# A nanobody against a Campylobacterales nucleotidyltransferase

A phenylalanine on one helix of the target, flanked by leucines and an isoleucine, marks the hydrophobic center of this site. Beside it lie short strands bearing aspartates and a stretch rich in lysine and arginine. The target is a nucleotidyltransferase from Campylobacterales, possibly a single domain of it, and the binder is a 125-residue nanobody.

Target sequence: MNEKELILHKLILLKPEISKEYHITSIALFGSFARGEQTPNSDVDVLVDFSDTPDLLRFIELEEKIKAVLGRNVDLVPRRKLRAELFEQIENEKIAV

Starting nanobody: QVQLVESGGGVVQPGRSLRLSCAASGSTFDIFGIGWYRQAPGKQRELVASIFTVGDIPNYADSVKGRFTISRDNSKNTMYLQMNSLKPEDTAVYYCYAKQLGIRGGRVIRTVGYWGQGTQVTVSS

The two are predicted to dock like this:
Amino acid sequence: MNEKELILHKLILLKPEISKEYHITSIALFGSFARGEQTPNSDVDVLVDFSDTPDLLRFIELEEKIKAVLGRNVDLVPRRKLRAELFEQIENEKIAV
Amino acid sequence: QVQLVESGGGVVQPGRSLRLSCAASGSTFDIFGIGWYRQAPGKQRELVASIFTVGDIPNYADSVKGRFTISRDNSKNTMYLQMNSLKPEDTAVYYCYAKQLGIRGGRVIRTVGYWGQGTQVTVSS
Repeated sequence: MNEKELILHKLILLKPEISKEYHITSIALFGSFARGEQTPNSDVDVLVDFSDTPDLLRFIELEEKIKAVLGRNVDLVPRRKLRAELFEQIENEKIAV
Repeated sequence: QVQLVESGGGVVQPGRSLRLSCAASGSTFDIFGIGWYRQAPGKQRELVASIFTVGDIPNYADSVKGRFTISRDNSKNTMYLQMNSLKPEDTAVYYCYAKQLGIRGGRVIRTVGYWGQGTQVTVSS
């Protein structure tokens, strides 16, 4: 199982728990891992959307939980905080979980 | 890059108030979360209060709810923490924190957290 497939597998397994706890409506991998351009030191870029936006304390807690499961640094990006042009770029490369 | 500078700490008696300031400078675009942390001697740093900077309702740790108020003045790029009814257990170094999207060539390349240097708050009789 390659590194991208392992990351996706872990996210798929984690998704039910965190979706219930944090009101997540979608999770996707994007960035270098999604493009297959990652290095050994690359962060895992994760796009999330919520039906009920968490406060920053909860958001950081979620980021740390994902980081702990993946064993790598995670850049958790809230969909609703993105400018439109950034979102369009991410939509073109993302891999839904 | 973003620099955060806290001010307004000091020594006060229990039951009194202090107002902390966090001034942000540098490339402050695409900051999507700001907050206050504190660290008491021998303890881990804990999040005290936070907001997402666009349209979000402020949130507080249970230990400060009803006593502390976070606010901001966008014209000065400054965040505030109003601390009322201070207790000895509020004694700590208070740090301001901001979370930013790192953008290069129109792409999100990382998320970055920035810390201020801290300001000491001491509540003692």

Nothing here is measured: all structures and effects on binding are model predictions. Residues are numbered sequentially along each chain, not by an antibody scheme. Each round makes one substitution in the working design, the best nanobody so far, and is compared with it.

## CDR3 and the target's strands

Round 1 changes Arg110 to Ile in CDR3, where the arginine only grazes the target's Asp75. When binding is examined for this variant, the predicted result is a loss relative to the working design. The model cannot place the variant reliably. A branched hydrocarbon may sit poorly beside an acidic residue, or may restrict the loop.

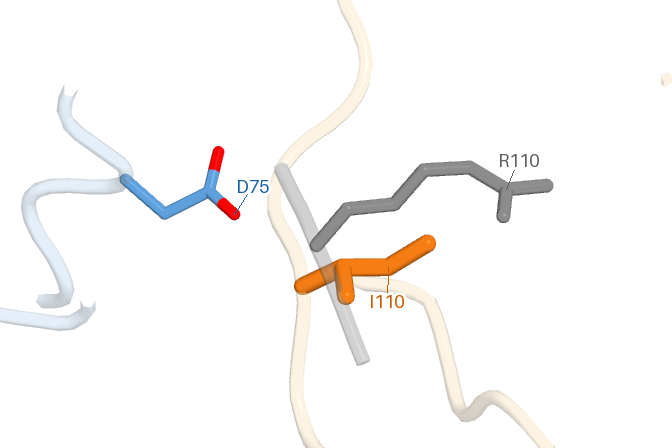
Arg110 to Ile near the target's Asp75, with the old side chain in gray, the new one in orange and target residues in blue. Here and below, any dashes link polar atoms that lie close in one sampled model; some don't hold up in repeat predictions, and the text doesn't count them.

Round 2 changes the same lightly engaged Arg110 to Leu. In the model, this appears to impair binding. The placement is again uncertain. Leucine branches farther from the backbone than isoleucine, so the difficulty probably lies with hydrophobic bulk here more than with one particular shape.

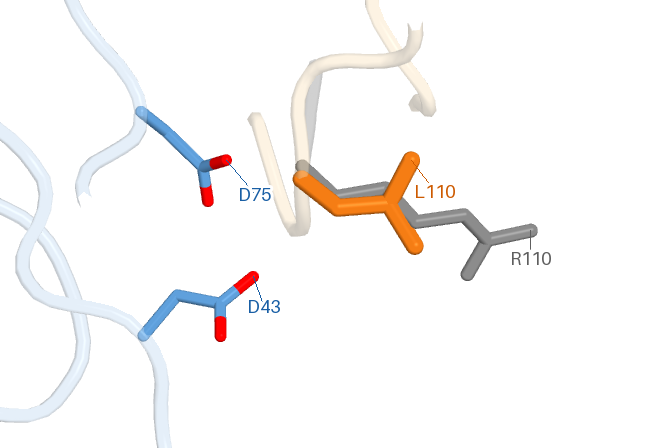
Arg110 to Leu, with the target's Asp43 and Asp75.

Round 3 changes Leu101 to Arg, replacing a CDR3 residue that rests against the target's Val77. Carrying this substitution, the modelled complex appears less stable than that of the working design. No dependable contacts can be read from it. Arginine plausibly gives up a nonpolar fit while bringing positive charge near the target's Lys81.

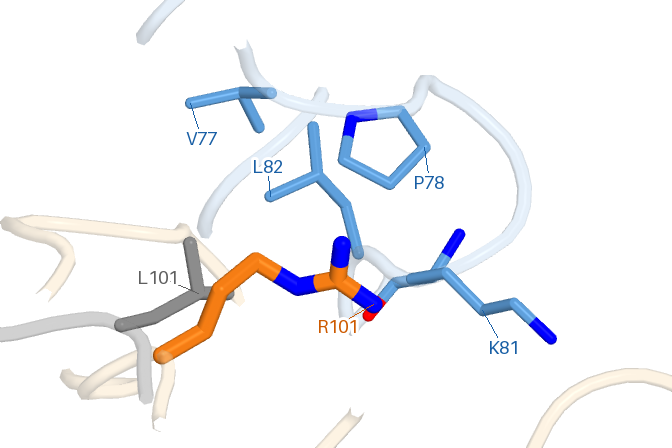
Leu101 to Arg, overlaid on the earlier design's pose, with the target's Val77, Pro78, Lys81 and Leu82.

Round 4 changes Thr111 to Ile. This CDR3 threonine lies against the target's Asp75 and hydrogen bonds to it through both backbone and side chain. The substitution pushes predicted binding sharply downward, and the binder's position becomes unclear. Isoleucine keeps the branching of threonine but lacks its hydroxyl, which suggests that the side-chain hydrogen bond matters.

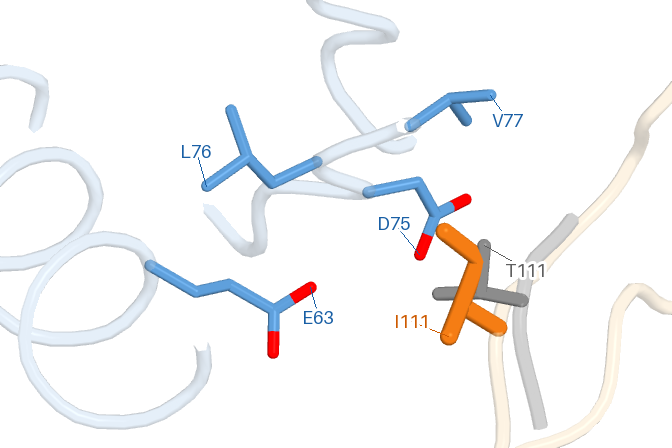
Thr111 to Ile, with the target's Glu63, Asp75, Leu76 and Val77.

## The helical face and the base of CDR3

Round 5 changes Phe52 to Lys in CDR2. The ring is nestled among the target's Asp55, Leu56, Phe59 and Lys81. The substitution leaves the nanobody a much weaker predicted binder, with no well-defined pose. Although lysine could in principle pair with Asp55, a thin, charged chain is probably a poor replacement for a broad ring against leucine and phenylalanine.

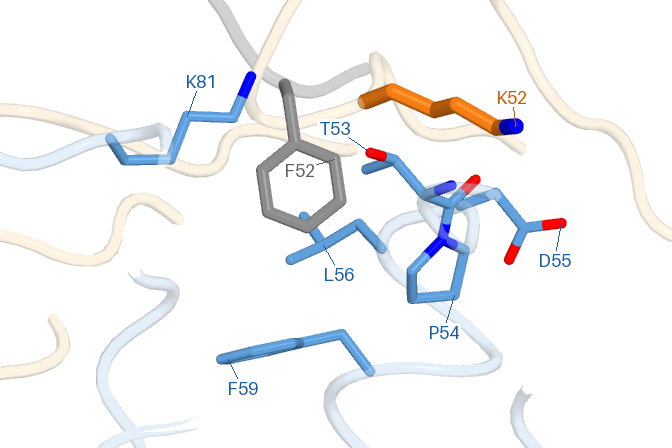
Lys replacing Phe52, overlaid on the earlier design's pose, with the target's Asp55, Leu56, Phe59 and Lys81.

Round 6 evaluates Val112 to Ala, at a CDR3 position with no consistent target contact. The resulting nanobody is predicted to bind about as tightly as the working design. Alanine also stays clear of the target, so the lost methyl groups seem to matter little. The substitution is not retained.

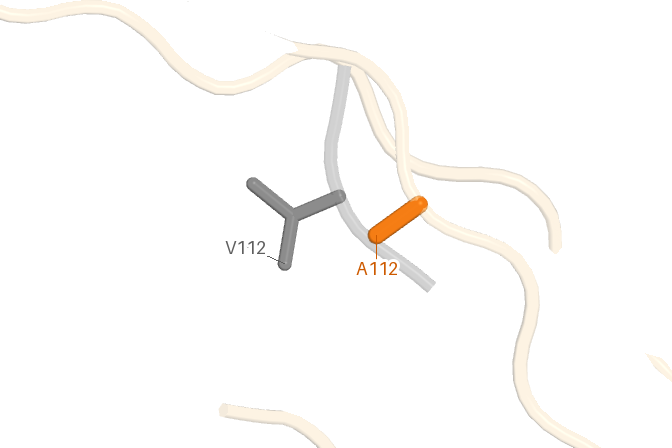
Val112 to Ala, with no target residue close enough to be drawn.

Round 7 changes Tyr97 to Asn at the start of CDR3, where the ring leans on the target's Ile60. The computed result for binding is a large loss relative to the working design. The model settles on no clear arrangement. Asparagine is short and polar, and would likely leave Ile60 without a nonpolar partner.

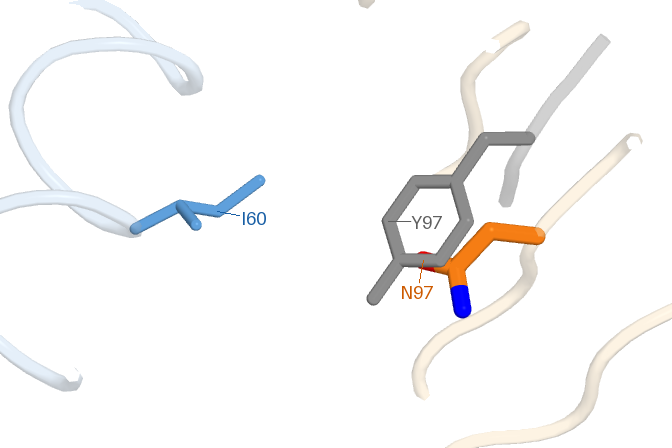
Tyr97 to Asn beside the target's Ile60.

Round 8 changes Gly35 to Ser at the end of CDR1, where the glycine just brushes the target's Leu56. The serine appears to impair predicted binding. Its contacts cannot be assigned with confidence. One possibility is that the absence of a side chain leaves room for Leu56, which even a small polar group would crowd.

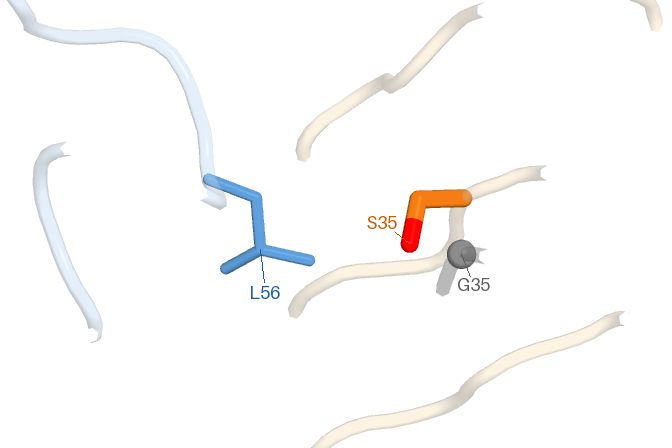
Gly35 to Ser beside the target's Leu56.

Round 9 changes Ser50 to Arg in CDR2, where the serine also sits against the target's Leu56. With arginine, the modelled complex appears far less stable, and its geometry is unresolved. A long, charged side chain probably cannot fit where this hydrophobic helix approaches the nanobody so closely.

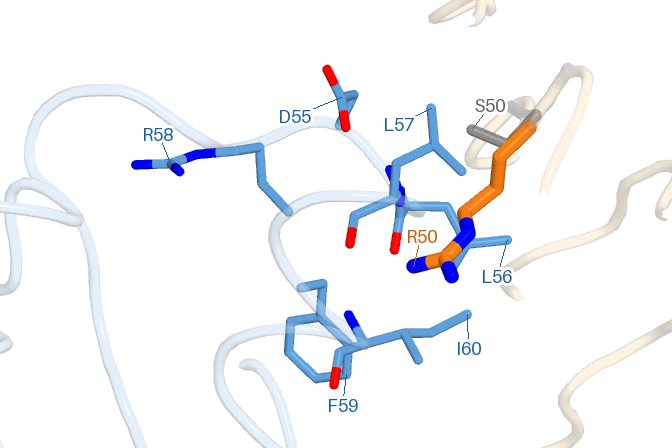
Ser50 to Arg, overlaid on the earlier design's pose, with the target's Asp55 through Ile60.

## CDR3 and CDR1 around the acidic residues and Pro78

Round 10 changes Arg110 to Gly, removing the side chain that skims the target's Asp75. This pushes predicted binding upward. Gly110 makes only glancing contact with the target's Asp45 and Asp75, but elsewhere the binder's Leu101 now meets the target's Leu82, and its Val108 meets Ile90. Taken with the isoleucine and leucine variants, this suggests that less bulk or more backbone freedom lets CDR3 settle against nonpolar residues. Gly110 enters the working design.

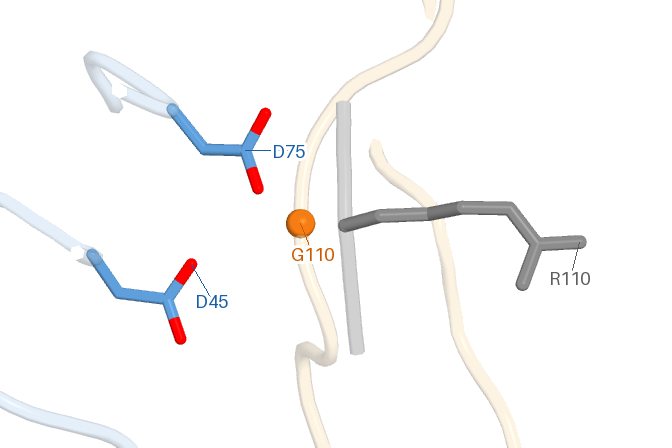
Arg110 to Gly, with the target's Asp45 and Asp75.

Round 11 changes Lys99 to Pro in CDR3. The lysine forms a salt bridge with the target's Glu63. Proline leaves the nanobody a far weaker binder in the prediction, and no trustworthy pose emerges. It both removes the charge pair and constrains the backbone, and this round cannot separate the two effects.

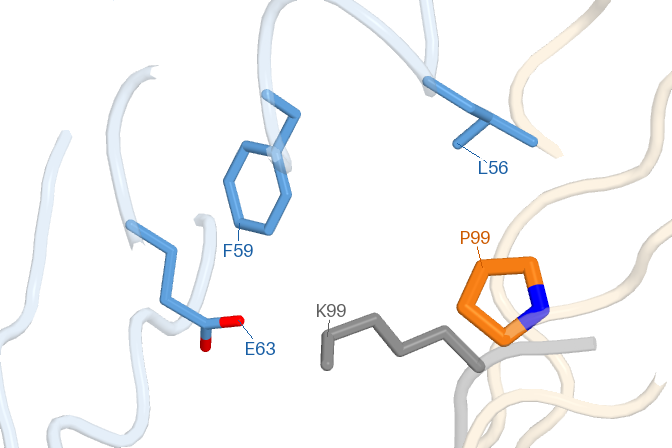
Lys99 to Pro, with the target's Leu56, Phe59 and Glu63.

Round 12 evaluates Phe32 to Lys in CDR1, where the ring contacts the target's Phe59, Pro78 and Lys81. The variant is predicted to be a much looser binder than the working design. The model is unsure where it sits. A long, flexible cation likely suits neither the nonpolar surface of Phe59 and Pro78 nor the neighboring charge of Lys81.

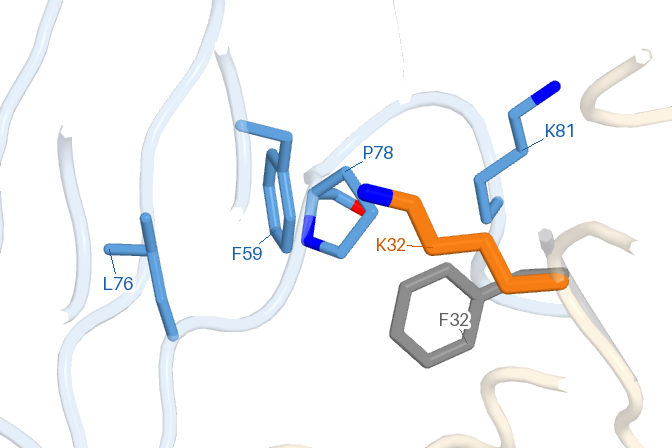
Phe32 to Lys, overlaid on the earlier design's pose, with the target's Phe59, Leu76, Pro78 and Lys81.

Round 13 changes Phe32 to Ile, again replacing the ring that lies among the target's Phe59, Pro78 and Lys81. The predicted result for binding is a gain over the working design. Ile32 keeps only the Pro78 contact, and the binder's Leu101 loses the target's Leu82. However, the binder's Val54 now packs against the target's Thr53, Pro78 and Lys81. A more compact hydrophobic residue may let CDR2 close in. Ile32 is carried forward alongside Gly110.

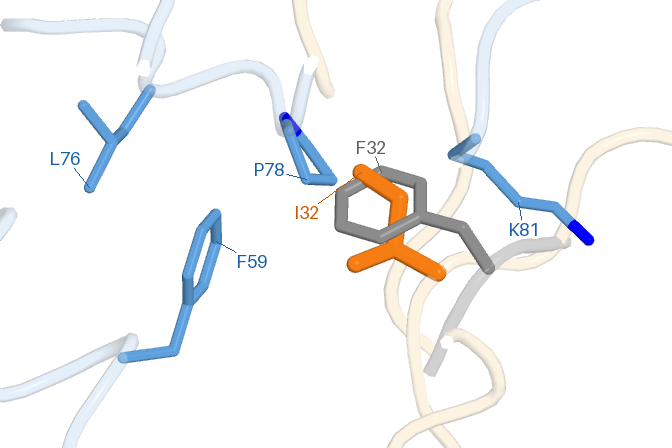
Phe32 to Ile, with the target's Phe59, Leu76, Pro78 and Lys81.

Round 14 changes Ile32 to Met, at the contact with the target's Pro78. In the model, methionine appears to impair binding severely, and the complex has no reliable pose. Hydrophobicity alone is evidently not enough. Methionine and lysine are both long and flexible, whereas isoleucine and phenylalanine have firmer shapes, which this position may require.

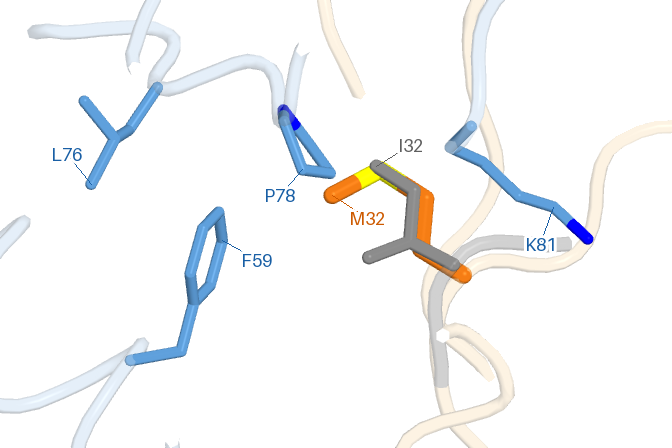
Ile32 to Met, with the target's Phe59, Leu76, Pro78 and Lys81.

## CDR2 and the base of CDR3

Round 15 changes Val54 to Pro in CDR2. The valine fits among the target's Thr53, Pro78, Arg80 and Lys81. Carrying proline, the modelled complex appears much less stable than that of the working design. Pro54 of the binder keeps the target's Thr53 and Arg80 but loses Pro78 and Lys81, and the binder's Phe52 parts from the target's Pro54. New contacts from the binder's Ile32 to Lys81, and from its Tyr97 to Leu56 and Ile60, do not compensate. Proline probably reshapes the loop and pulls it off this surface.

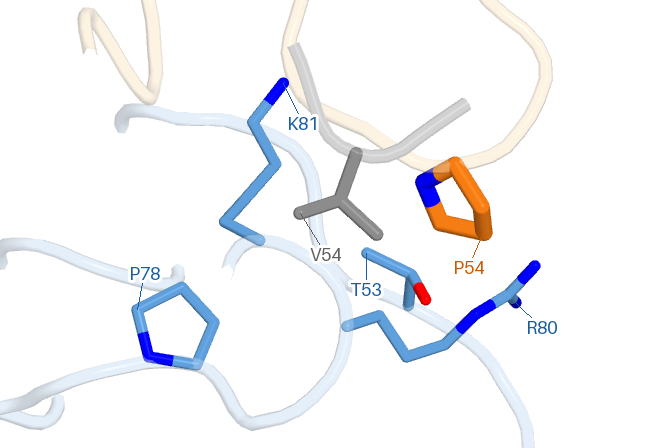
The binder's Val54 to Pro, with the target's Thr53, Pro78, Arg80 and Lys81.

Round 16 changes Gly113 to Asp near the end of CDR3, where the glycine has no persistent target contact. The substitution pushes predicted binding strongly upward. Asp113 has no persistent contact either, but packing is gained between the binder's Tyr97, Leu101 and Thr111 and the target's Ile60, Leu82 and Asp75, respectively. The effect seems indirect, perhaps a steadying of the loop's base, although the contacts do not establish a mechanism. Asp113 joins the working design.

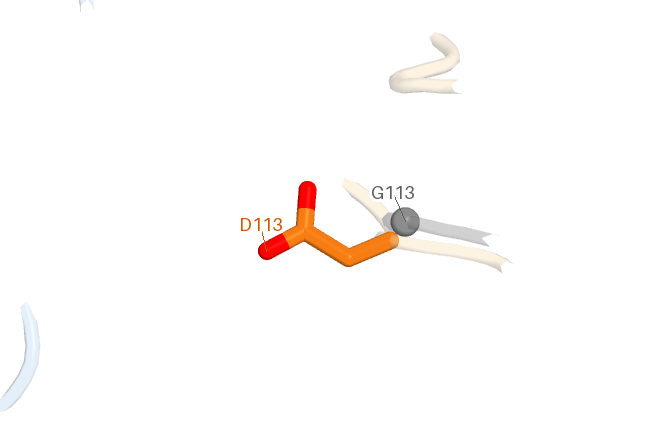
Gly113 to Asp, with no target residue close enough to be drawn.

Round 17 changes Phe52 to His. In the working design, this ring covers the target's Thr53, Pro54, Asp55, Leu56, Phe59 and Pro78. Histidine leaves the nanobody a weaker predicted binder. It retains only Asp55, Leu56 and Phe59. The binder's Val54 also loses Pro78, and hydrogen bonds disappear from its Asn59 to Asp55 and from its Gly106 backbone to the target's Gln89. A smaller, more polar ring seems to fill the space only partly, though better than lysine does.

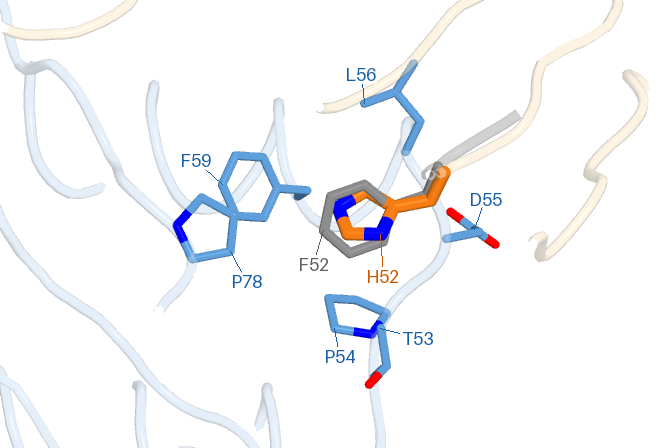
Phe52 to His, with the target's Thr53, Pro54, Asp55, Leu56, Phe59 and Pro78.

Round 18 evaluates Ser50 to Gly, at the contact with the target's Leu56. The resulting nanobody is predicted to be about as tight a binder as the working design. Glycine hardly reaches Leu56, but the binder's Leu47 now does, and its Ile32 meets the target's Phe59. The binder's Asn59 trades its hydrogen bond to Asp55 for one to the Leu56 backbone. These shifts appear to balance, consistent with a position that accepts small residues. Serine stays.

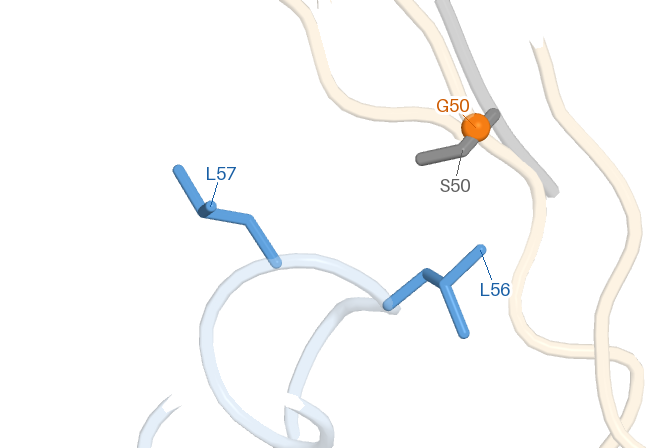
Ser50 to Gly, with the target's Leu56 and Leu57.

## The interface as a whole

The best design is the one from round 16, combining Phe32 to Ile, Arg110 to Gly and Gly113 to Asp. It is predicted to bind far better than the starting nanobody, and its interface is modelled with confidence.

Final nanobody: QVQLVESGGGVVQPGRSLRLSCAASGSTFDIIGIGWYRQAPGKQRELVASIFTVGDIPNYADSVKGRFTISRDNSKNTMYLQMNSLKPEDTAVYYCYAKQLGIRGGRVIGTVDYWGQGTQVTVSS

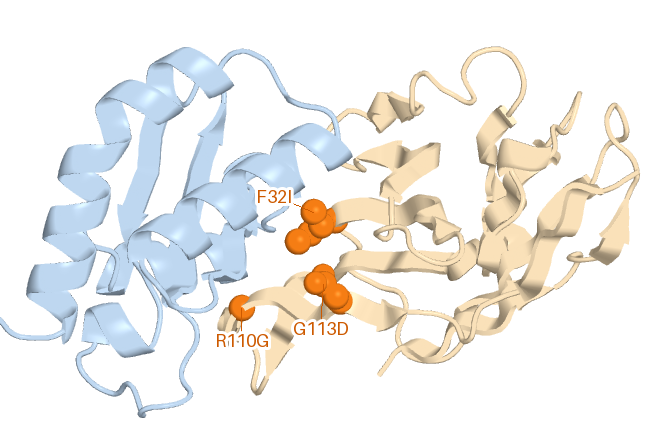
The final complex, with the target in pale blue, the binder in pale orange and the side chains that differ from the start as orange spheres.

The predictions favor broad aromatic cover for the target's hydrophobic helix, with the binder's Phe52 over Leu56 and Phe59, and its Tyr97 against Leu56 and Ile60. Binder positions 35 and 50, next to Leu56, do best when small: glycine at the first, and serine or glycine at the second. Around the target's Val77, Pro78 and Lys81, the model prefers branched nonpolar residues, namely the binder's Ile32, Val54 and Leu101.

The favored polar anchors are the binder's Thr111, with its hydroxyl at the target's Asp75, and its Lys99, paired with Glu63. Salt bridges from the binder's Asp30 to Arg83 and from its Arg107 to Glu93 are also present, as is packing of its Ile103 and Val108 against Leu86, but none of these positions is varied. Within CDR3, Gly110 and Asp113 seem to help by letting other residues pack.

The predictions disfavor lysine or arginine at binder positions 32, 50, 52 and 101, methionine at 32, smaller polar replacements for the rings at 52 and 97, bulky aliphatic residues at 110 and 111, and proline at 54 or 99.